# Fitting a minibinder to a greasy, acidic patch on an aldehyde dehydrogenase

A protein surface that mixes hydrocarbon with negative charge makes two demands at once. Its nonpolar side chains are favorable to bury, but its carboxylates are costly to take out of water unless something replaces their hydrogen bonds. That is the problem at this largely helical site on the aldehyde dehydrogenase of Aphanothece sacrum, where isoleucine, valine and phenylalanine lie among glutamates and an aspartate.

The target sequence is: MAQISNEILITILTIYRQLLELINEAKATESQILEQFGETEITLIVLEELQNIVERMRNSYSRLNTLLLRIAEAQPIADAATLELLIKSIEQAQGNLASSLATIQESKRDTGLL

The starting binder, 82 residues long, is: SKYISKHEQEVIDGLARMVLRKLRQRFAAARGDREKRRKLRDFARRVIAALEGYKRQYRAQGARQAARNAEEVIRGLRALLN

The predicted pose of the binder on its target:
Amino acid sequence: MAQISNEILITILTIYRQLLELINEAKATESQILEQFGETEITLIVLEELQNIVERMRNSYSRLNTLLLRIAEAQPIADAATLELLIKSIEQAQGNLASSLATIQESKRDTGLL
Amino acid sequence: SKYISKHEQEVIDGLARMVLRKLRQRFAAARGDREKRRKLRDFARRVIAALEGYKRQYRAQGARQAARNAEEVIRGLRALLN
């Protein structure tokens, strides 16, 4: 806590919730496509995009979690480079969330599945 | 030769148009990459074959607008093969 403001912690926890929600939405959409149409030539690209979204969300979570743990373990305090990486990783995760949400919403408009 | 409902026709059309849009983007991004462009052409040919199958089924069941929609996407995909 002392090394990371409450505002930053709340931001990261909000990002975690959003990452999990998008993973679940992407997996649910993938399941619906596979159930109704299967893995065919016309579904391959949308299935690939959904899988890439899940991977990017996983990677964002893992990077944030690794940096948080490194900061929590650091003594006497975390170095400035690690804190800078955390801030950049937060921004990167927020960008990944926004772009992934846009991709899912575009797919809903284009296909009527979602 | 399964019956394809009107809802399924609309979903298939949306998927096909998304594939065409994404393939246009991938071909543009692969300019100068002979191997990647070859793989993209092979994939585009498989998509065309699948859409030709849907088009035949649409005609057999009297779904004329769906058949026209499939033909439009097929033409767009063929243009990528040049």
């Amino acid at each position: 806590m002392a090394q990371i403001s409450n505002e930053i912690l709340i931001t990261i926890l909000t990002i975690y919730r959003q990452l999990l929600e998008l993973i679940n939405e992407a997996k649910a959409t993938e399941s619906q496509i596979l159930e109704q149409f299967g893995e065919t030539e016309i579904t391959l690209i949308v299935l690939e995009e959904l899988q890439n979204i899940v991977e990017r969300m996983r990677n964002s979570y893992s990077r944030l979690n690794t940096l948080l743990l490194r900061i929590a373990e650091a003594q006497p305090i975390a170095d400035a480079a690690t804190l800078e990486l955390l801030i950049k990783s937060i921004e990167q995760a927020q960008g990944n969330l926004a772009s992934s949400l846009a991709t899912i919403q575009e797919s809903k408009r284009d296909t009527g599945l979602l | 030769s399964k019956y394809i409902s009107k809802h399924e026709q609309e979903v298939i059309d949306g998927l096909a148009r998304m594939v065409l849009r994404k393939l246009r983007q991938r071909f543009a991004a692969a300019r100068g990459d002979r191997e990647k462009r070859r793989k993209l052409r092979d994939f585009a040919r498989r998509v065309i074959a699948a859409l030709e199958g849907y088009k035949r089924q649409y005609r057999a069941q009297g779904a004329r607008q769906a058949a026209r929609n499939a033909e439009e996407v097929i033409r767009g995909l063929r243009a990528l093969l040049n």

Everything said here about structure and binding comes from computed models, with no measurement behind it. The binder meets the target with its first two helices. Each step mutates the template, meaning the best design so far, and is judged against it.

## Q to A at position 9

The first step changes Q to A at position 9, in helix 1. The glutamine makes no consistent contact with the target.

This mutation is expected to reduce affinity sharply, and the starting design remains the template. The variant cannot be placed on the target with confidence. The contacts offer no explanation, since Q9 has none to lose.

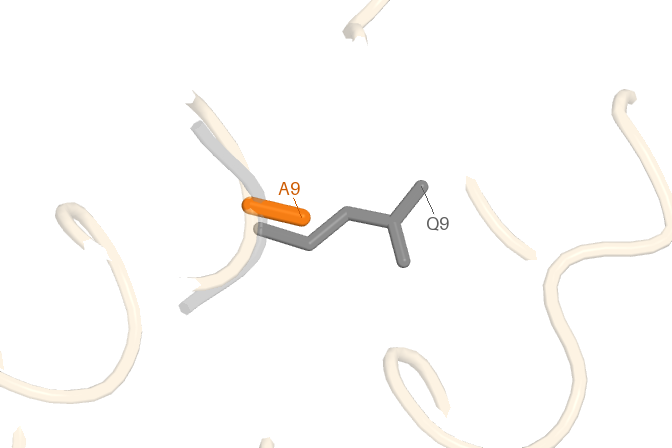
Q to A at position 9, with the old side chain gray and the new one orange; target residues, blue in these close-ups, are too distant to appear here. The close-ups each come from a single predicted structure, whose polar contacts are dashed; the text follows the consensus of the predictions, so the two can differ.

## E to N at position 8, L to H at position 51

In helix 1, E8 rests against the target's F37, while L51 in helix 2 just grazes the target's I42. They become asparagine and histidine.

A large loss of affinity is predicted, with no reliable bound arrangement, and the pair is dropped. Asparagine may be too short to cover the ring, or histidine too polar beside the isoleucine. This step cannot separate the two.

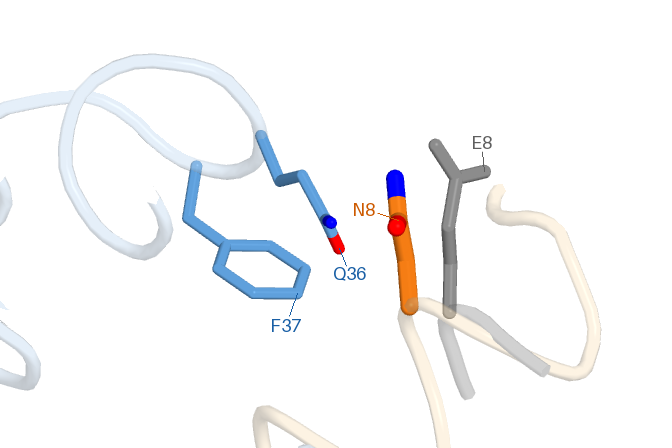
E to N at position 8, near the target's Q36 and F37.

## E to R at position 10, G to N at 14, A to S at 50, A to R at 60

Four mutations arrive together. E10 in helix 1 and A60 in helix 2, neither in regular contact with the target, both become arginine. G14, which brushes the target's D110 and T111, becomes asparagine. A50, which brushes the target's E41, becomes serine.

The set is expected to enhance affinity, and all four enter the template. N14 lies against the target's D110 and hydrogen bonds to its backbone, while S50 settles against E41. The new arginines find no lasting partner. Elsewhere, the binder's M18 picks up the target's I45, and its R21 loses a salt bridge to D110. The new backbone bond is a plausible source of the gain, though no single mutation can claim it.

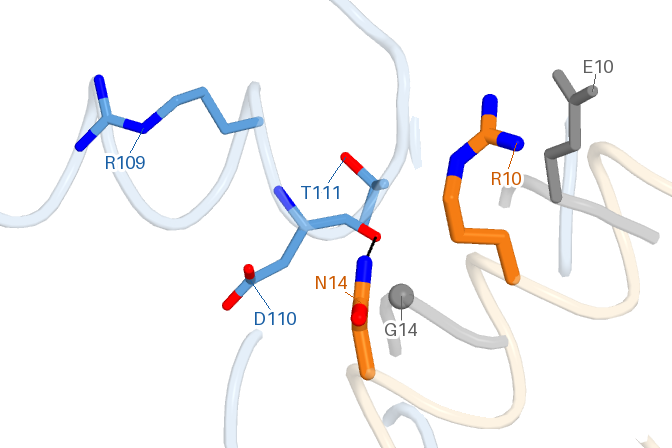
G to N at position 14 and E to R at position 10, with the target's R109, D110 and T111.

## F to I at position 43, L to Y at position 51

The binder's F43, in helix 2, covers the target's L44 and I45, and L51 sits at the fringe of the target's I42. This step makes them isoleucine and tyrosine.

Predicted affinity falls steeply, so the template stays. The models settle on no trustworthy complex. Isoleucine may fail to span what the phenyl ring covers, or tyrosine may crowd a space that suits leucine.

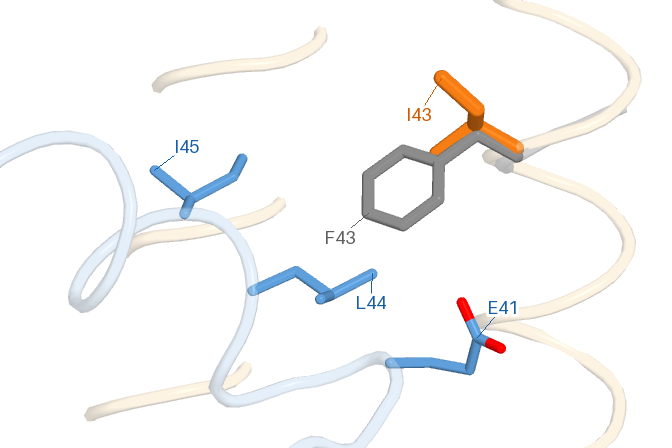
F to I at position 43, overlaid on the template's pose beside the target's E41, L44 and I45.

## K to L at position 22

Here K changes to L at position 22, in helix 1. The lysine does two jobs, laying its carbon chain on the target's I45 and forming a salt bridge with the target's E49.

On its own, this mutation is expected to reduce affinity greatly, and it is discarded. No dependable binding geometry emerges. Leucine could still offer hydrocarbon to I45, but it has nothing for the carboxylate, which suggests that a nonpolar side chain is not enough here.

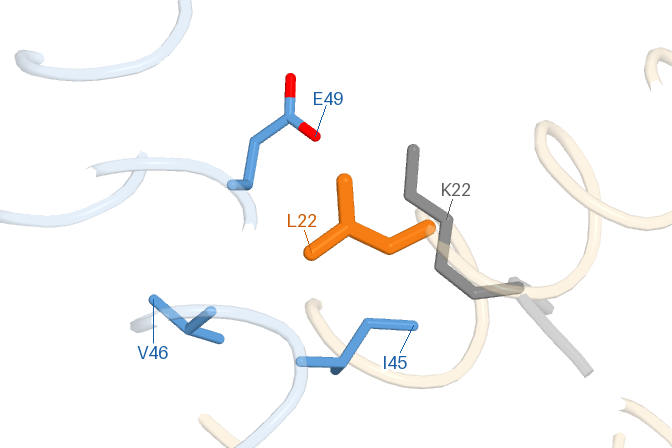
K to L at position 22, with the target's I45, V46 and E49.

## R to K at position 24, I to A at position 74

R24 in helix 1 becomes lysine, and I74 in helix 3 becomes alanine. Neither original residue holds a contact with the target.

The pair is expected to enhance affinity and is carried forward. The new residues do not engage the target either, so the contacts leave the gain unexplained. An effect on how the binder's own helices fit together is possible, but only a guess.

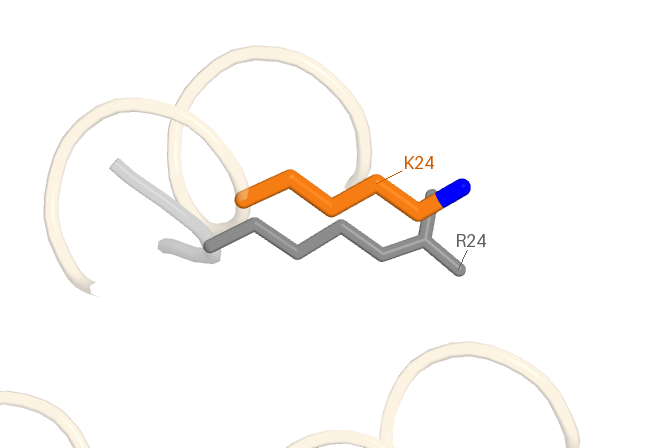
R to K at position 24, with no target residue near enough to draw.

## L to N at position 15, R to H at position 21

The binder's L15 nestles among the target's I42, V46 and T111. Farther along helix 1, R21 forms a salt bridge with the target's E106. They change to asparagine and histidine.

The prediction is a severe drop in affinity, and neither mutation is kept. The variant has no convincing placement. Asparagine puts an amide in a mostly nonpolar hollow, and histidine is shorter than arginine and usually uncharged, so either could be responsible.

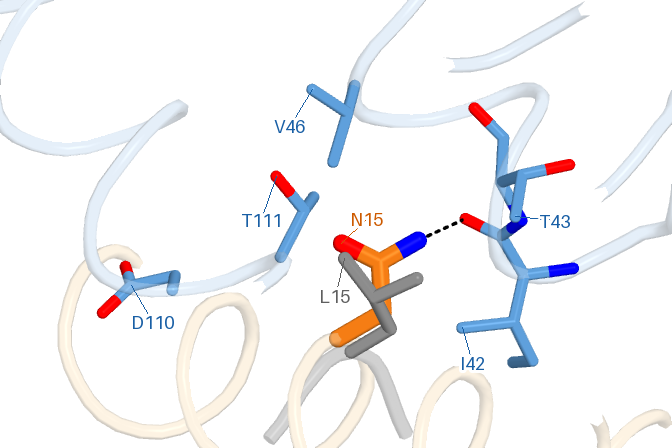
L to N at position 15, among the target's I42, T43, V46, D110 and T111.

## R to E at position 59

This step reverses a charge in helix 2, changing R to E at position 59. The arginine has no regular partner on the target.

Affinity is expected to stay about the same, and the template keeps R59. The glutamate also stays clear of the target, probably too far from the acidic patch for its charge to matter much.

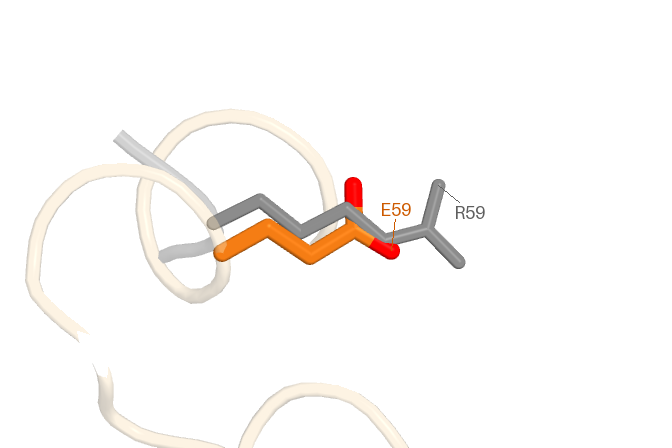
R to E at position 59, with no target residue in drawing range.

## N to R at position 14

The binder's N14 sits against the target's D110 and hydrogen bonds to its backbone. Now it alone changes, to arginine.

The swap is expected to reduce affinity, so asparagine stays. R14 only skims the target's R109, D110 and G112, and the backbone bond is gone. The binder's R21 regains its bridge to D110 and its K22 leans on E49, but these do not compensate. A short amide seems to fit this spot better than a long cation, even beside an aspartate.

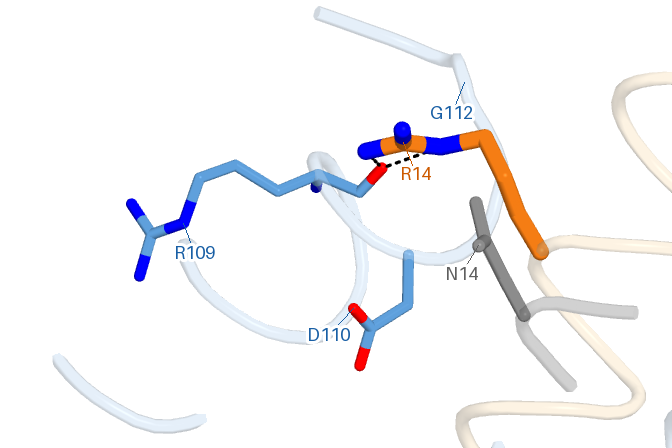
N to R at position 14, with the target's R109, D110 and G112.

## K to E at position 22, V to R at position 47

The binder's K22, which meets the target's I45 and E49, becomes glutamate. V47 in helix 2, in slight contact with the target's E41 and I42, becomes arginine.

Together they are expected to reduce affinity, and both are set aside. The binder now docks differently, with E22 against the target's I8 and L83, and R47 bridging to the target's E91. Repulsion between E22 and the target's E49 may disfavor the original arrangement, though R47 could also contribute to the move.

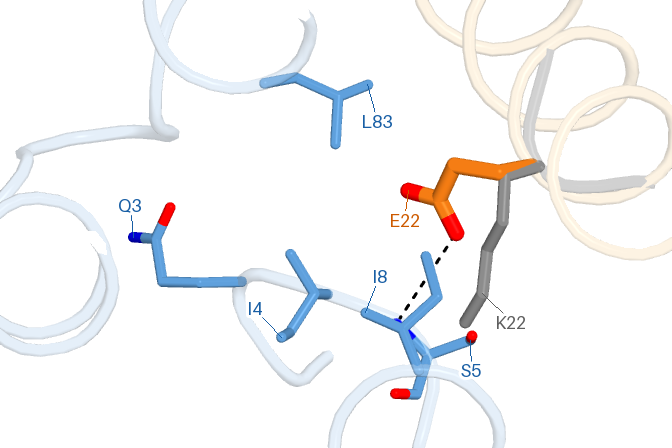
K to E at position 22, with the two binders superimposed near the target's Q3, I4, S5, I8 and L83.

## K to R at position 22, F to W at position 43

Both mutations enlarge a side chain while keeping its character. K22, partner to the target's I45 and E49, becomes arginine, and F43, which covers the target's L44 and I45, becomes tryptophan.

The models point to a large reduction in affinity, and the template is unchanged. Yet the new contacts look attractive. R22 keeps I45 and bridges to both E49 and E106 on the target. W43 keeps L44 and I45, reaches E48 and hydrogen bonds to the backbone of E41. The binder's M18, R21 and L23 gain contacts too.

However, the binder's N14 loses its backbone bond to D110, and its I12 leaves the target's I42. The added bulk may shift helix 1, but the contacts do not clearly explain so large a loss.

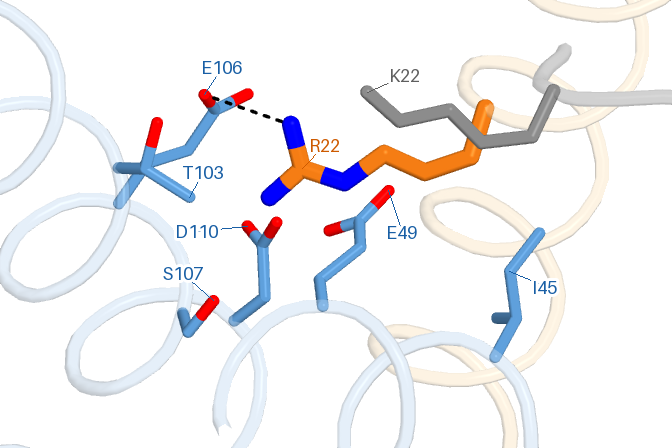
K to R at position 22, with target residues including I45, E49 and E106.

## V to W at position 11, L to T at position 15

V11 touches the target's F37 and T111, and one helical turn away L15 contacts the target's I42, V46 and T111. They become tryptophan and threonine.

This combination is expected to reduce affinity drastically and is not adopted. The models give no credible complex. Tryptophan may overfill one space, while the smaller, more polar threonine may underfill the other.

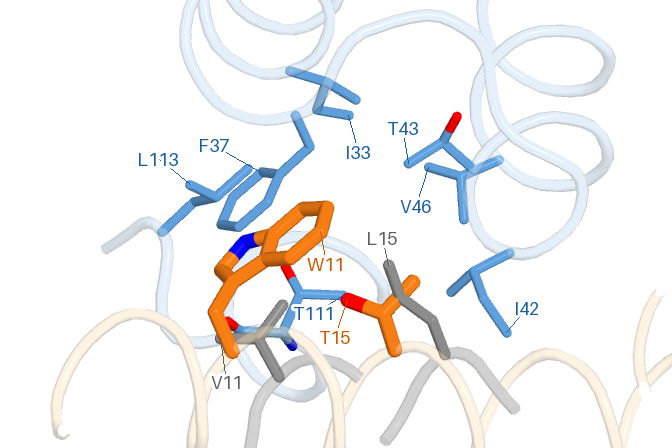
V to W at position 11 and L to T at position 15, with target residues including F37, I42, V46 and T111.

## N to Y at position 14

This step changes N to Y at position 14, replacing the amide that bonds to the backbone of the target's D110.

Weaker binding is predicted, and N14 is retained. Y14 spreads across the target's S107, D110 and T111 without making that bond. The binder's E8, K22 and F43 gain contacts, but its L15 loses T111, R21 loses the E106 bridge and S50 loses E41. As with arginine, a larger residue appears to be a poor trade for one well-placed hydrogen bond.

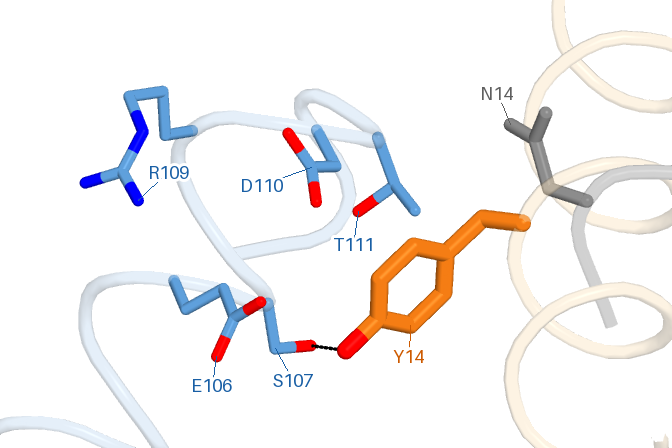
N to Y at position 14, with target residues including S107, D110 and T111.

## V to K at position 11, N to R at 14, F to M at 43, S to K at 50

V11, against the target's F37 and T111, becomes lysine, and N14, bonded to the target's D110, becomes arginine. In helix 2, F43 over the target's L44 and I45 becomes methionine, and S50 beside the target's E41 becomes lysine.

Affinity is expected to fall a long way, and none of the four survives. The binder's position becomes uncertain. R14 is already unfavorable alone, and the others may add to the damage. Extra positive charge is evidently no general recipe for this acidic surface.

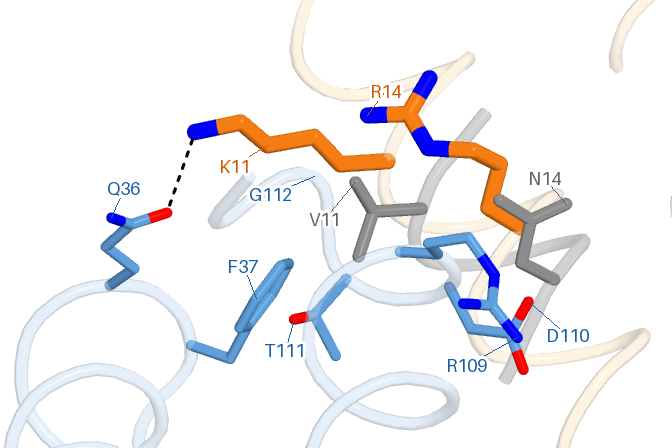
V to K at position 11 and N to R at position 14, with target residues including F37, D110 and T111.

## M to R at position 18

The binder's M18, in helix 1, makes nonpolar contact with the target's I45 and V46. It changes to arginine.

This single mutation is expected to enhance affinity, and it joins the template. R18 keeps the contact with V46, forms salt bridges with the target's E49 and D110, and both touches and hydrogen bonds to S107. The binder's K22 also closes on E49 and its L51 on I42, while its I12 lets go of I42. Arginine probably works because its stem preserves part of methionine's packing while its tip reaches acids that methionine cannot pair with.

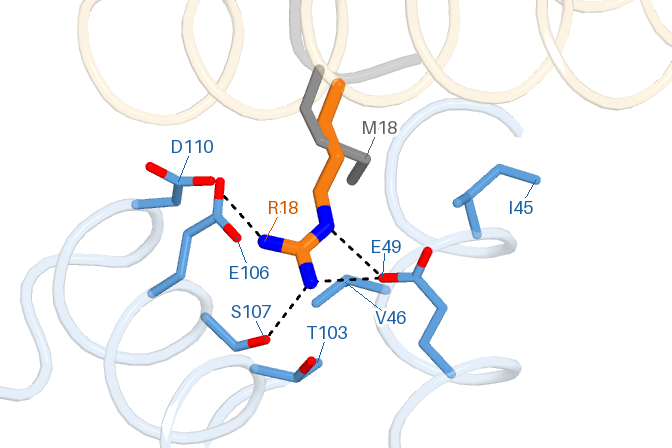
M to R at position 18, with target residues including V46, E49, S107 and D110.

## L to N at position 15, Y to F at position 54

L15, seated among the target's I42, V46 and T111, becomes asparagine. Y54 in helix 2, which rests on the target's I42, loses its hydroxyl to become phenylalanine.

The pair is expected to reduce affinity substantially, and the template stands. N15 keeps I42 and hydrogen bonds to the backbone of the target's D110, but no longer covers V46 or T111. F54 makes only glancing contact with I42. The binder's N14 loses its own bond to D110, and its R46 loses both packing and a salt bridge with the target's E41. Every variant with a polar residue at 15 fares badly, which suggests a need for leucine, although each carries a second mutation.

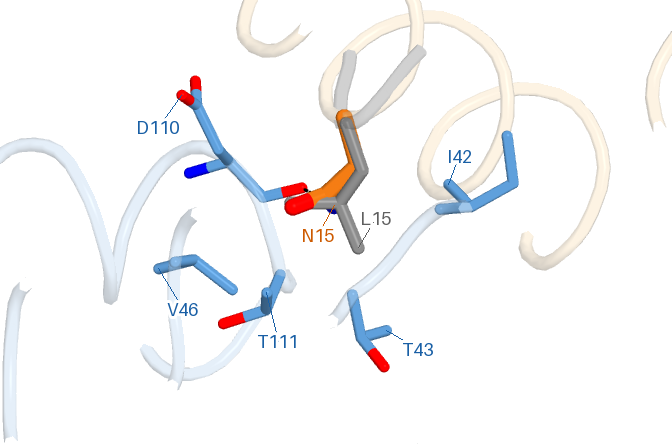
L to N at position 15, with the target's I42, T43, V46, D110 and T111.

## The resulting design

The best design overall is: SKYISKHEQRVIDNLARRVLRKLKQRFAAARGDREKRRKLRDFARRVIASLEGYKRQYRRQGARQAARNAEEVARGLRALLN

It carries E to R at position 10, G to N at 14, M to R at 18, R to K at 24, A to S at 50, A to R at 60 and I to A at 74. Its interface is modelled with confidence, and it is expected to bind far more strongly than the starting design.

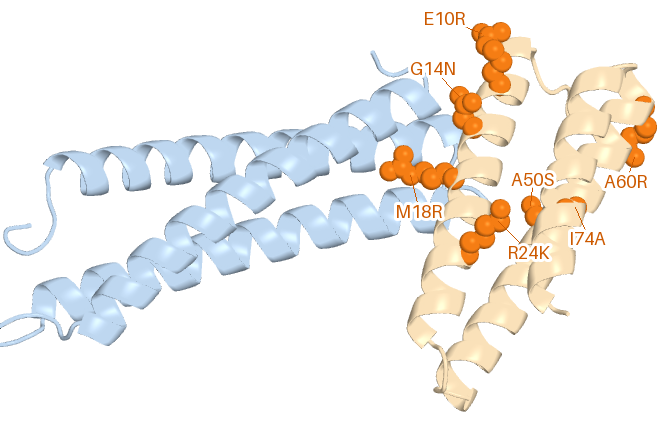
The final complex, with the target pale blue, the binder pale orange and the side chains that differ from the start as orange spheres.

## What this target wants

The predictions favor a nonpolar center on the binder. V11 meets the target's F37 and T111, L15 sits among I42, V46 and T111, and V19 covers I42 and I45. From helix 2, F43 covers the target's L44 and I45, while L51 and Y54 close around I42. The evidence for keeping these residues comes from combined mutations, and V19 is untested.

Around that center, the models favor long, positive side chains that each reach an acid. The binder's R18 pairs with the target's E49 and D110, and its K22 with E49, and both also lay hydrocarbon on nonpolar neighbors. R21, R26 and R46 pair with the target's E106, E48 and E41, respectively, with the binder's small S50 also against E41. Position 14 does best with a compact asparagine that bonds to the backbone of the target's D110.

The predictions argue against long or bulky residues at binder position 14, loss of the positive charge at 22, and polar or resized side chains in the nonpolar center. They also favor keeping the binder's Q9, for reasons the contacts do not reveal. Adding contacts or charge is not enough to raise predicted affinity, and a new interaction seems to help most when the existing anchors stay in place.